Engineer: This site mixes acidic and nonpolar side chains across helices and loops, so a binder must cover greasy surface without stranding charges. The target is an unannotated protein from a freshwater metagenome, possibly just one domain of it.

Target sequence: MLRDDADALDQLAETEFAAHEPLSLEIARLEKLPKAIRTRVLRLAIYAAGAPTGSLGADHITPIEAFITDWSGQGPSDLPGGVRVSRISGRLSLSR

Starting nanobody, numbered sequentially along its chain: EVQLVESGGGLVQAGGSLRLSCVASGIIISLHFLAWYRQPPGNERDWVATISPESPASADSVKGRFTVSRDNAKNTLYLQMNSLEPEDTATYYCWDITSNIWGQGTLVTVSS

Here is the predicted structure of the unmutated complex.
Amino acid sequence: MLRDDADALDQLAETEFAAHEPLSLEIARLEKLPKAIRTRVLRLAIYAAGAPTGSLGADHITPIEAFITDWSGQGPSDLPGGVRVSRISGRLSLSR
Amino acid sequence: EVQLVESGGGLVQAGGSLRLSCVASGIIISLHFLAWYRQPPGNERDWVATISPESPASADSVKGRFTVSRDNAKNTLYLQMNSLEPEDTATYYCWDITSNIWGQGTLVTVSS
């Protein structure tokens, strides 16, 4: 991936994240995003909730993305830094 | 040490305007996600607006009335509040999301 492409994806994700309440993201908006943008928005939200910088791998993000793209009523997901993510009433809720 | 210091709160009549400031030290605000939250008396903190390095956005309840902005030269975040209503009465806090640091808050009281 070219550096200019990665910068553009980062900028789009930052704009999208800023449009949400930082710890309560609207599922309907996230669902419509391209995956490259959605995963970046999820990382931004999880770090904003208090996850240690650099602590997130693909194995942390995949279950969170399933709350959006493969929902079946799953329970909360626990992430580094004591961050907990759940889907409640059409929103992705992050807490510590 | 990161510090955020809010100012500009006070008493204002309904329909009036106020501009809140949040002066940052220990960070470069142009590189950070920053937000305004407010806490009405006896209630939880509510999101007001967020600004990314690229663009601002606001909560639906204040959309069109409040504008978040920043002045990078002064390392200061602003909240311009117009058409104030008594329901906007709250302590307003700035939050550097990137470093997870909150200011101490500034009180806004809107009288009818």

Analyst: However plausible they look, all structures and binding effects here are computed, not measured.

Engineer: In the binder, CDR2's P53 grazes target E14, and CDR3's W95 rests on target P22 and L23. With P53K/W95T, is binding tightened or loosened?

Analyst: Loosened, by the look of the prediction. K53 lies against target E14, but T95 holds no steady contact. Losing the large ring probably hurts, though the edits aren't separated. The starting design remains the baseline.

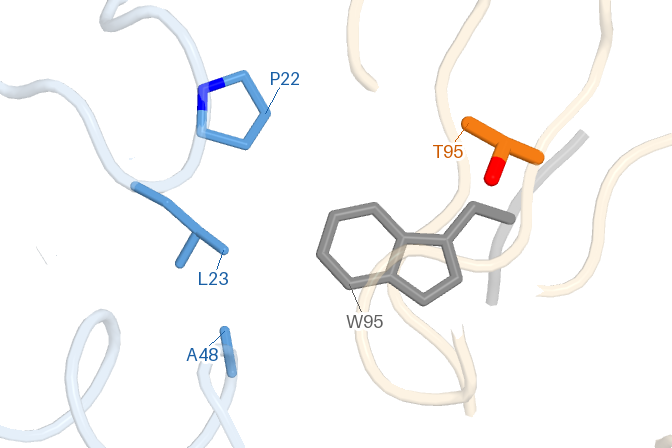
W95T beside target P22, L23 and A48, with old side chains gray, new ones orange and target residues blue. Only one of the repeated predictions is pictured each time, with dashes for its possible hydrogen bonds; the description keeps to bonds found in a majority of the models.

Engineer: S52 in CDR2 sits against target E14. What happens to binding with S52N?

Analyst: Predicted binding increases, making this the baseline. N52 hydrogen-bonds to the backbone of target E14, and framework Y37 gains a hydrogen bond to target E21. The longer amide plausibly reaches a partner that serine cannot.

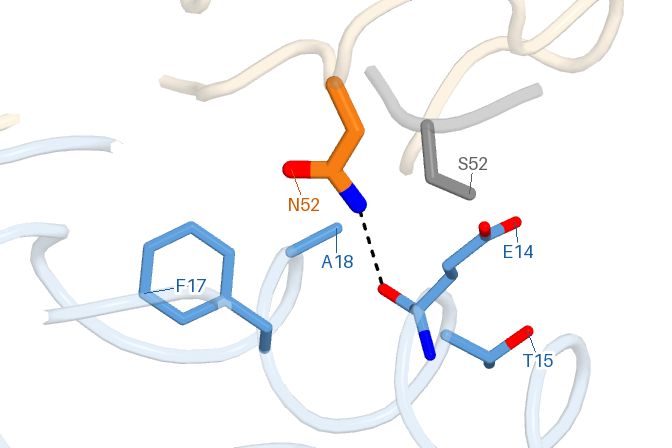
S52N with target E14, T15, F17 and A18.

Engineer: CDR3's S99 and N100 have no steady target contacts. Does S99F/N100I make it bind better?

Analyst: No, it is predicted to bind far worse, with no reliable placement on the target. Contacts don't explain this; two greasy replacements might disturb the loop.

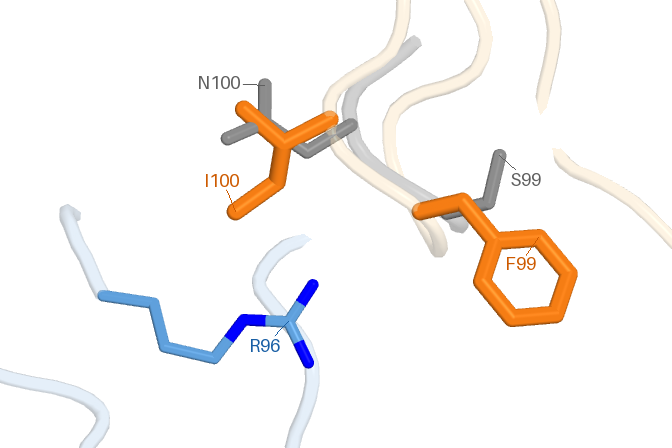
S99F/N100I laid onto the baseline pose, near target R96.

Engineer: CDR1's L31 and CDR2's E54 and P56 also lack steady contacts in this baseline. Does L31N/E54L/P56T gain or lose affinity?

Analyst: It loses heavily in the prediction, and its pose is uncertain. No lost contact accounts for that, and no single edit can be blamed.

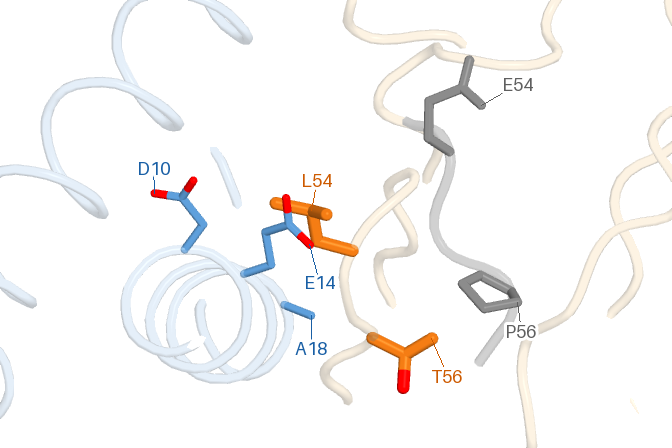
E54L and P56T laid onto the baseline pose, near target D10, E14 and A18.

Engineer: Binder T50 brushes target A18, H20 and P22, N52 has its backbone hydrogen bond, and T98 skims target A48 and R96. Is T50D/N52I/T98S bad news?

Analyst: Yes, very bad news for predicted binding, with no trustworthy pose. Isoleucine cannot supply that side-chain hydrogen bond, and aspartate brings charge to an acidic site. Either could contribute.

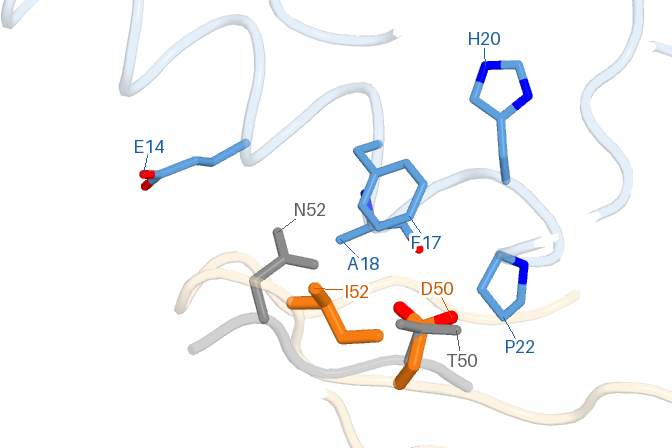
T50D and N52I laid onto the baseline pose, with target E14, F17, A18, H20 and P22.

Engineer: Binder N52 bonds to target E14, W95 leans on target L23, and S99 has no steady partner. Does N52D/W95K/S99A tighten or loosen binding?

Analyst: It loosens sharply in the prediction, leaving no convincing complex. D52 might repel the target's glutamate, and K95 would put charge against nonpolar surface.

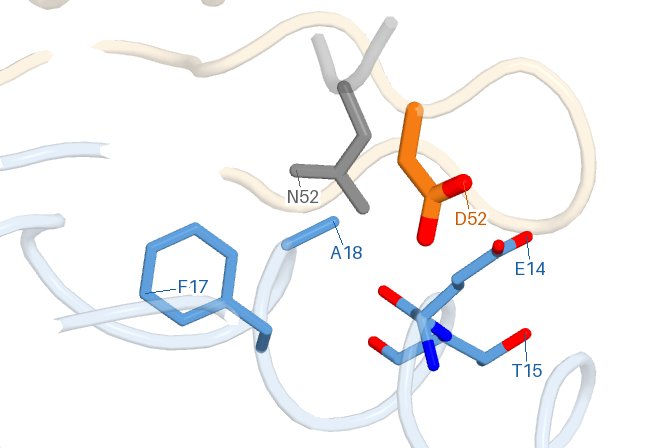
N52D laid onto the baseline pose, with target E14, T15, F17 and A18.

Engineer: F33 in CDR1 nestles against target F17 and A48. What does F33I do to binding?

Analyst: Predicted binding decreases. The pose shifts, I33 meets target E14 and F17, and binder Y37 loses its hydrogen bond to target E21. With this CDR2, the smaller side chain seems to seat the binder less well.

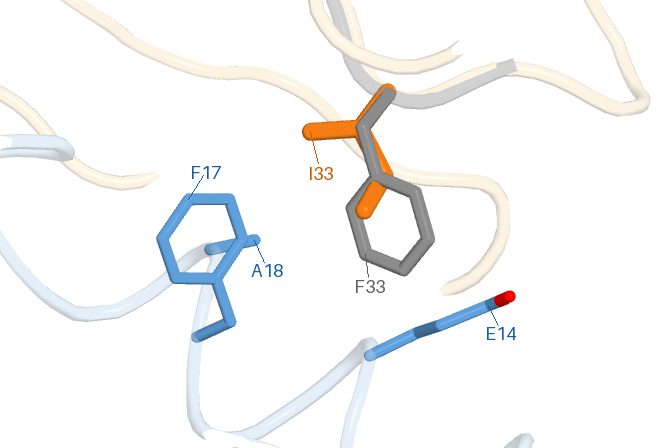
F33I with target E14, F17 and A18, the old binder laid onto the new pose.

Engineer: Binder P56 has no steady contact. Does P56T alone improve binding?

Analyst: No, predicted binding is far worse, with no dependable pose. Proline restricts the backbone, so this version of CDR2 may need it for shape. This edit could also explain the L31N/E54L/P56T result.

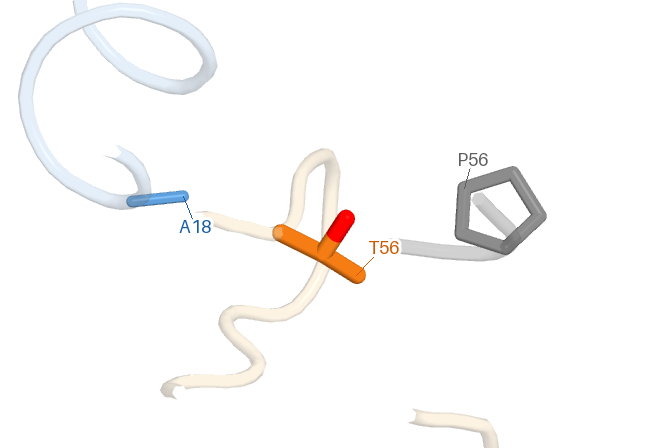
P56T laid onto the baseline pose, near target A18.

Engineer: Binder F33 contacts target F17 and A48, while S55 in CDR2 has no steady partner. Does F33I/S55G gain or lose affinity?

Analyst: It loses a great deal of predicted affinity, and no clear pose emerges. That is worse than F33I alone, perhaps because glycine slackens the loop.

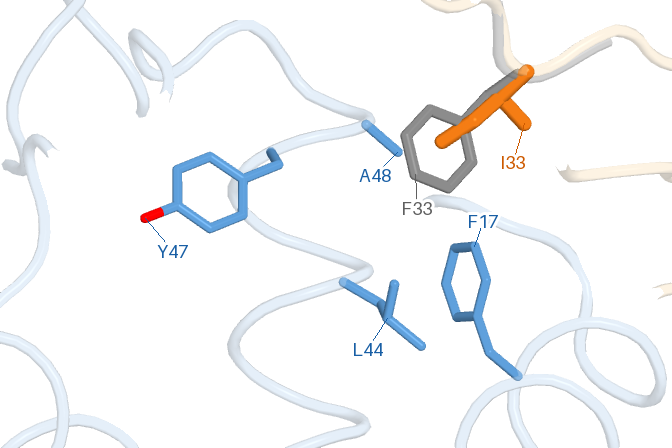
F33I laid onto the baseline pose, with target F17, L44, Y47 and A48.

Engineer: In CDR2, N52 bonds to target E14's backbone, while P53 and A57 make no steady contact. Is N52A/P53R/A57G bad news?

Analyst: No, the prediction is good news, and this becomes the baseline. A52 tucks against target F17 and A18, R53 forms a salt bridge with target E14, and G57 grazes target A18. Close nonpolar packing and charge pairing plausibly outweigh the lost hydrogen bond, though the three edits share the credit.

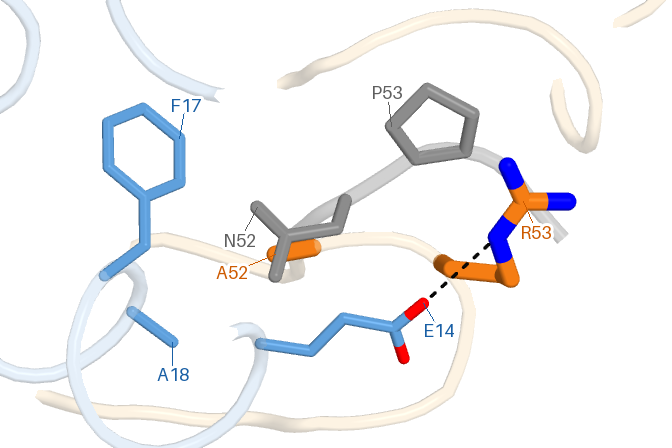
N52A and P53R with target E14, F17 and A18.

Engineer: Binder S55 now hydrogen-bonds to target Q11 and T15 and touches E14. With S55G, is binding tighter or looser?

Analyst: Looser, as modelled. G55 keeps none of those contacts, and binder R53 loses its packing against target E14. Serine probably both supplies a useful hydroxyl and steadies the loop.

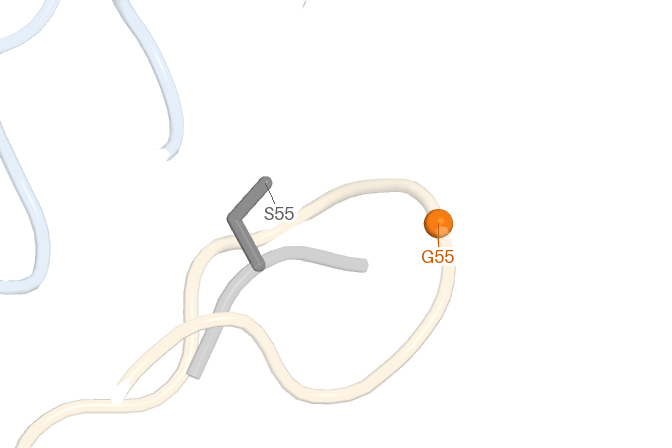
S55G, with the old binder laid onto the new pose.

Engineer: Binder L31 still has no steady contact. What happens with L31N alone?

Analyst: Predicted binding stays about the same. N31 finds no steady partner either, consistent with a position outside the interface. Some contacts elsewhere rearrange, and the baseline keeps leucine.

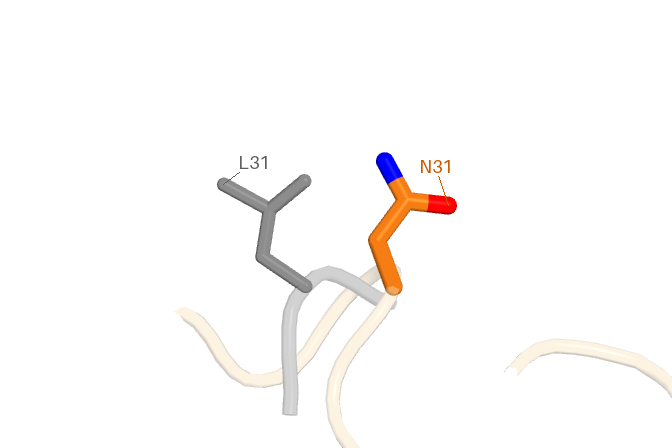
L31N, with the old binder laid onto the new pose.

Engineer: Binder A52 fits against target F17 and A18. Does A52G bind better?

Analyst: No, it is expected to bind worse. G52 only brushes target A18, and binder Y37 loses its bond to target E21. The methyl group probably fills a small space, and glycine may also make the loop floppier.

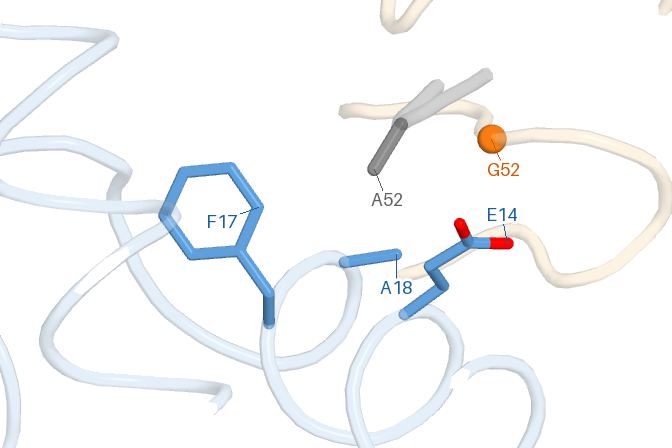
A52G with target E14, F17 and A18.

Engineer: Binder T50 now rests on target P22. Does T50D gain or lose affinity?

Analyst: Predicted affinity falls steeply, with no credible pose. A carboxylate here would probably shed water without finding a compensating partner. That fits the earlier variant containing T50D too.

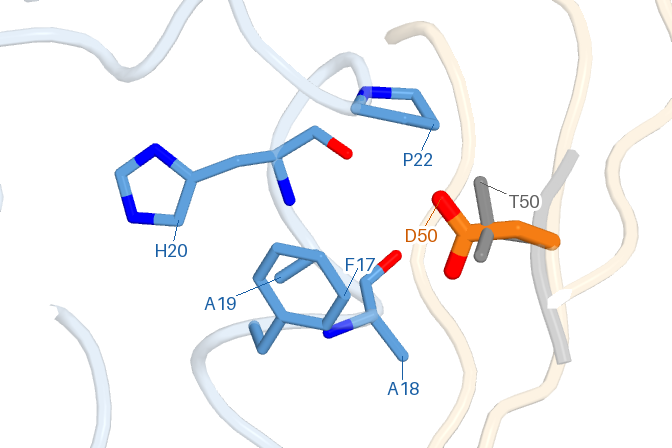
T50D laid onto the baseline pose, with target F17, A18, A19, H20 and P22.

Engineer: Binder F33 now contacts target F17, L44 and A48, and P56 skims target A18. Is F33I/P56T bad news?

Analyst: No, it's good news for predicted binding, and it becomes the baseline. I33 lies against target E14 and F17, while T56 still only skims A18. Binder A52, E54 and W95 gain contacts with target E14, Q11 and P22 respectively, although Y37 loses its hydrogen bond. Each edit hurt separately on the earlier baseline, so the remodelled CDR2, or the pairing itself, may allow a different fit.

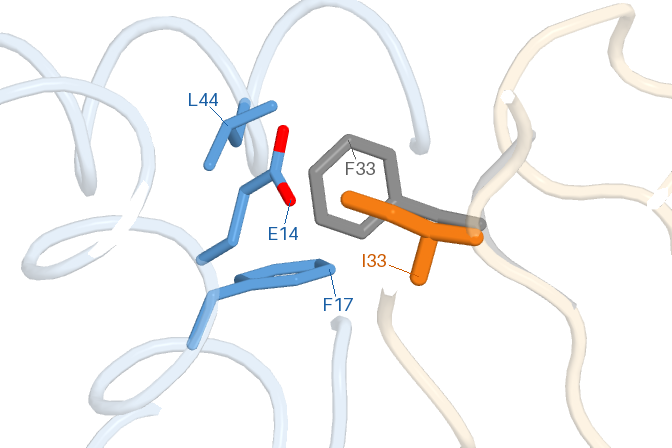
F33I with target E14, F17 and L44, the old binder laid onto the new pose.

Engineer: Binder I33 touches target E14 and F17, R53 pairs with that glutamate, and W95 covers target P22, L23 and A48. Does I33M/R53H/W95K tighten or loosen binding?

Analyst: It loosens greatly, by the prediction. M33 reaches target F17 and L44, but H53 touches E14 without a salt bridge, and K95 has no steady contact. Losing both the charge pair and the aromatic cover is the likely cost.

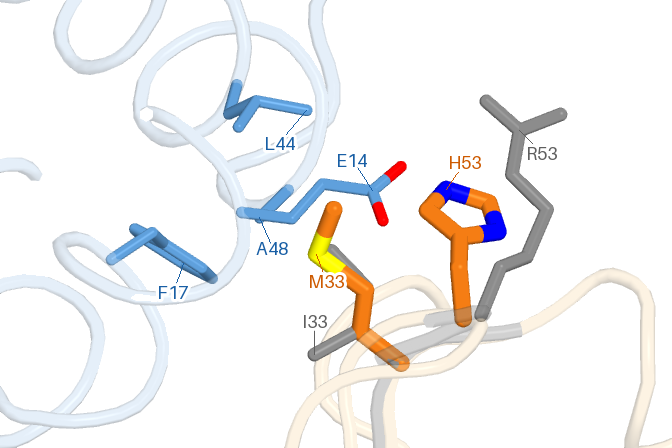
I33M and R53H with target E14, F17, L44 and A48, the old binder laid onto the new pose.

Engineer: Binder I33 and R53 keep those baseline contacts, and G57 grazes target A18 and A19. What happens with I33T/R53N/G57I?

Analyst: Predicted binding drops drastically, and the pose is unresolved. Threonine offers less nonpolar surface, asparagine cannot form a salt bridge, and isoleucine may crowd the loop. Their separate effects are unknown.

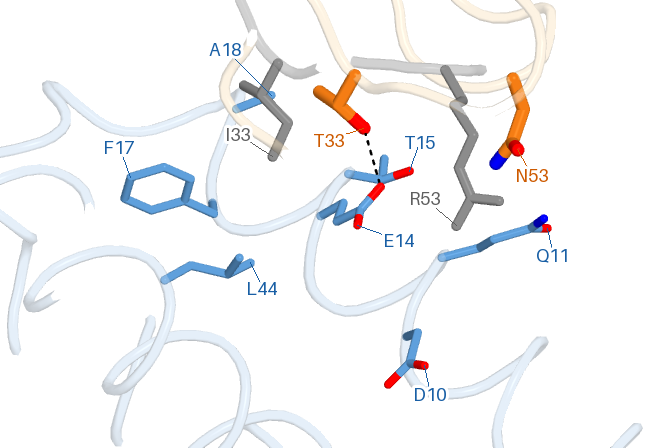
I33T and R53N with target D10, Q11, E14, T15, F17, A18 and L44.

Engineer: Which design comes out best overall?

Analyst: The one carrying F33I/S52A/P53R/P56T/A57G relative to the start. Its predicted binding is far better than the starting design's, and its modelled interface is confident.

Final sequence: EVQLVESGGGLVQAGGSLRLSCVASGIIISLHILAWYRQPPGNERDWVATIARESTGSADSVKGRFTVSRDNAKNTLYLQMNSLEPEDTATYYCWDITSNIWGQGTLVTVSS

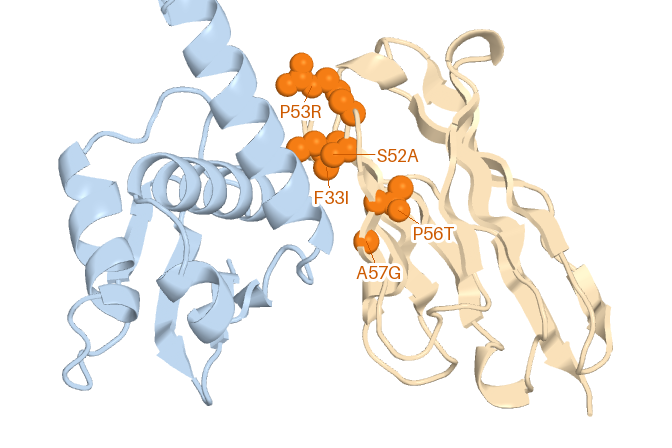
The final complex, with the target pale blue, the binder pale orange and side chains differing from the start as orange spheres.

Engineer: So what does this target want from a binder?

Analyst: The predictions favor nonpolar cover with a polar rim. Binder W95 and I97 cover the patch around target P22 and A48, while framework Y37 and W47, never varied, also rest on P22. Position 33 suits a hydrophobic side chain against target F17, with isoleucine preferred only alongside T56 and the remodelled CDR2. That loop favors a small alanine at 52, a positive arginine at 53 facing target E14, and a serine hydroxyl at 55 for target T15.

The predictions argue against aspartate at 50, glycine at 52 or 55, and greasy replacements at 99 and 100 together. Every variant replacing W95 also fares worse, though always with other edits present. Position 31 tolerates asparagine, whereas edits at 33 and 56 need judging together with their surroundings.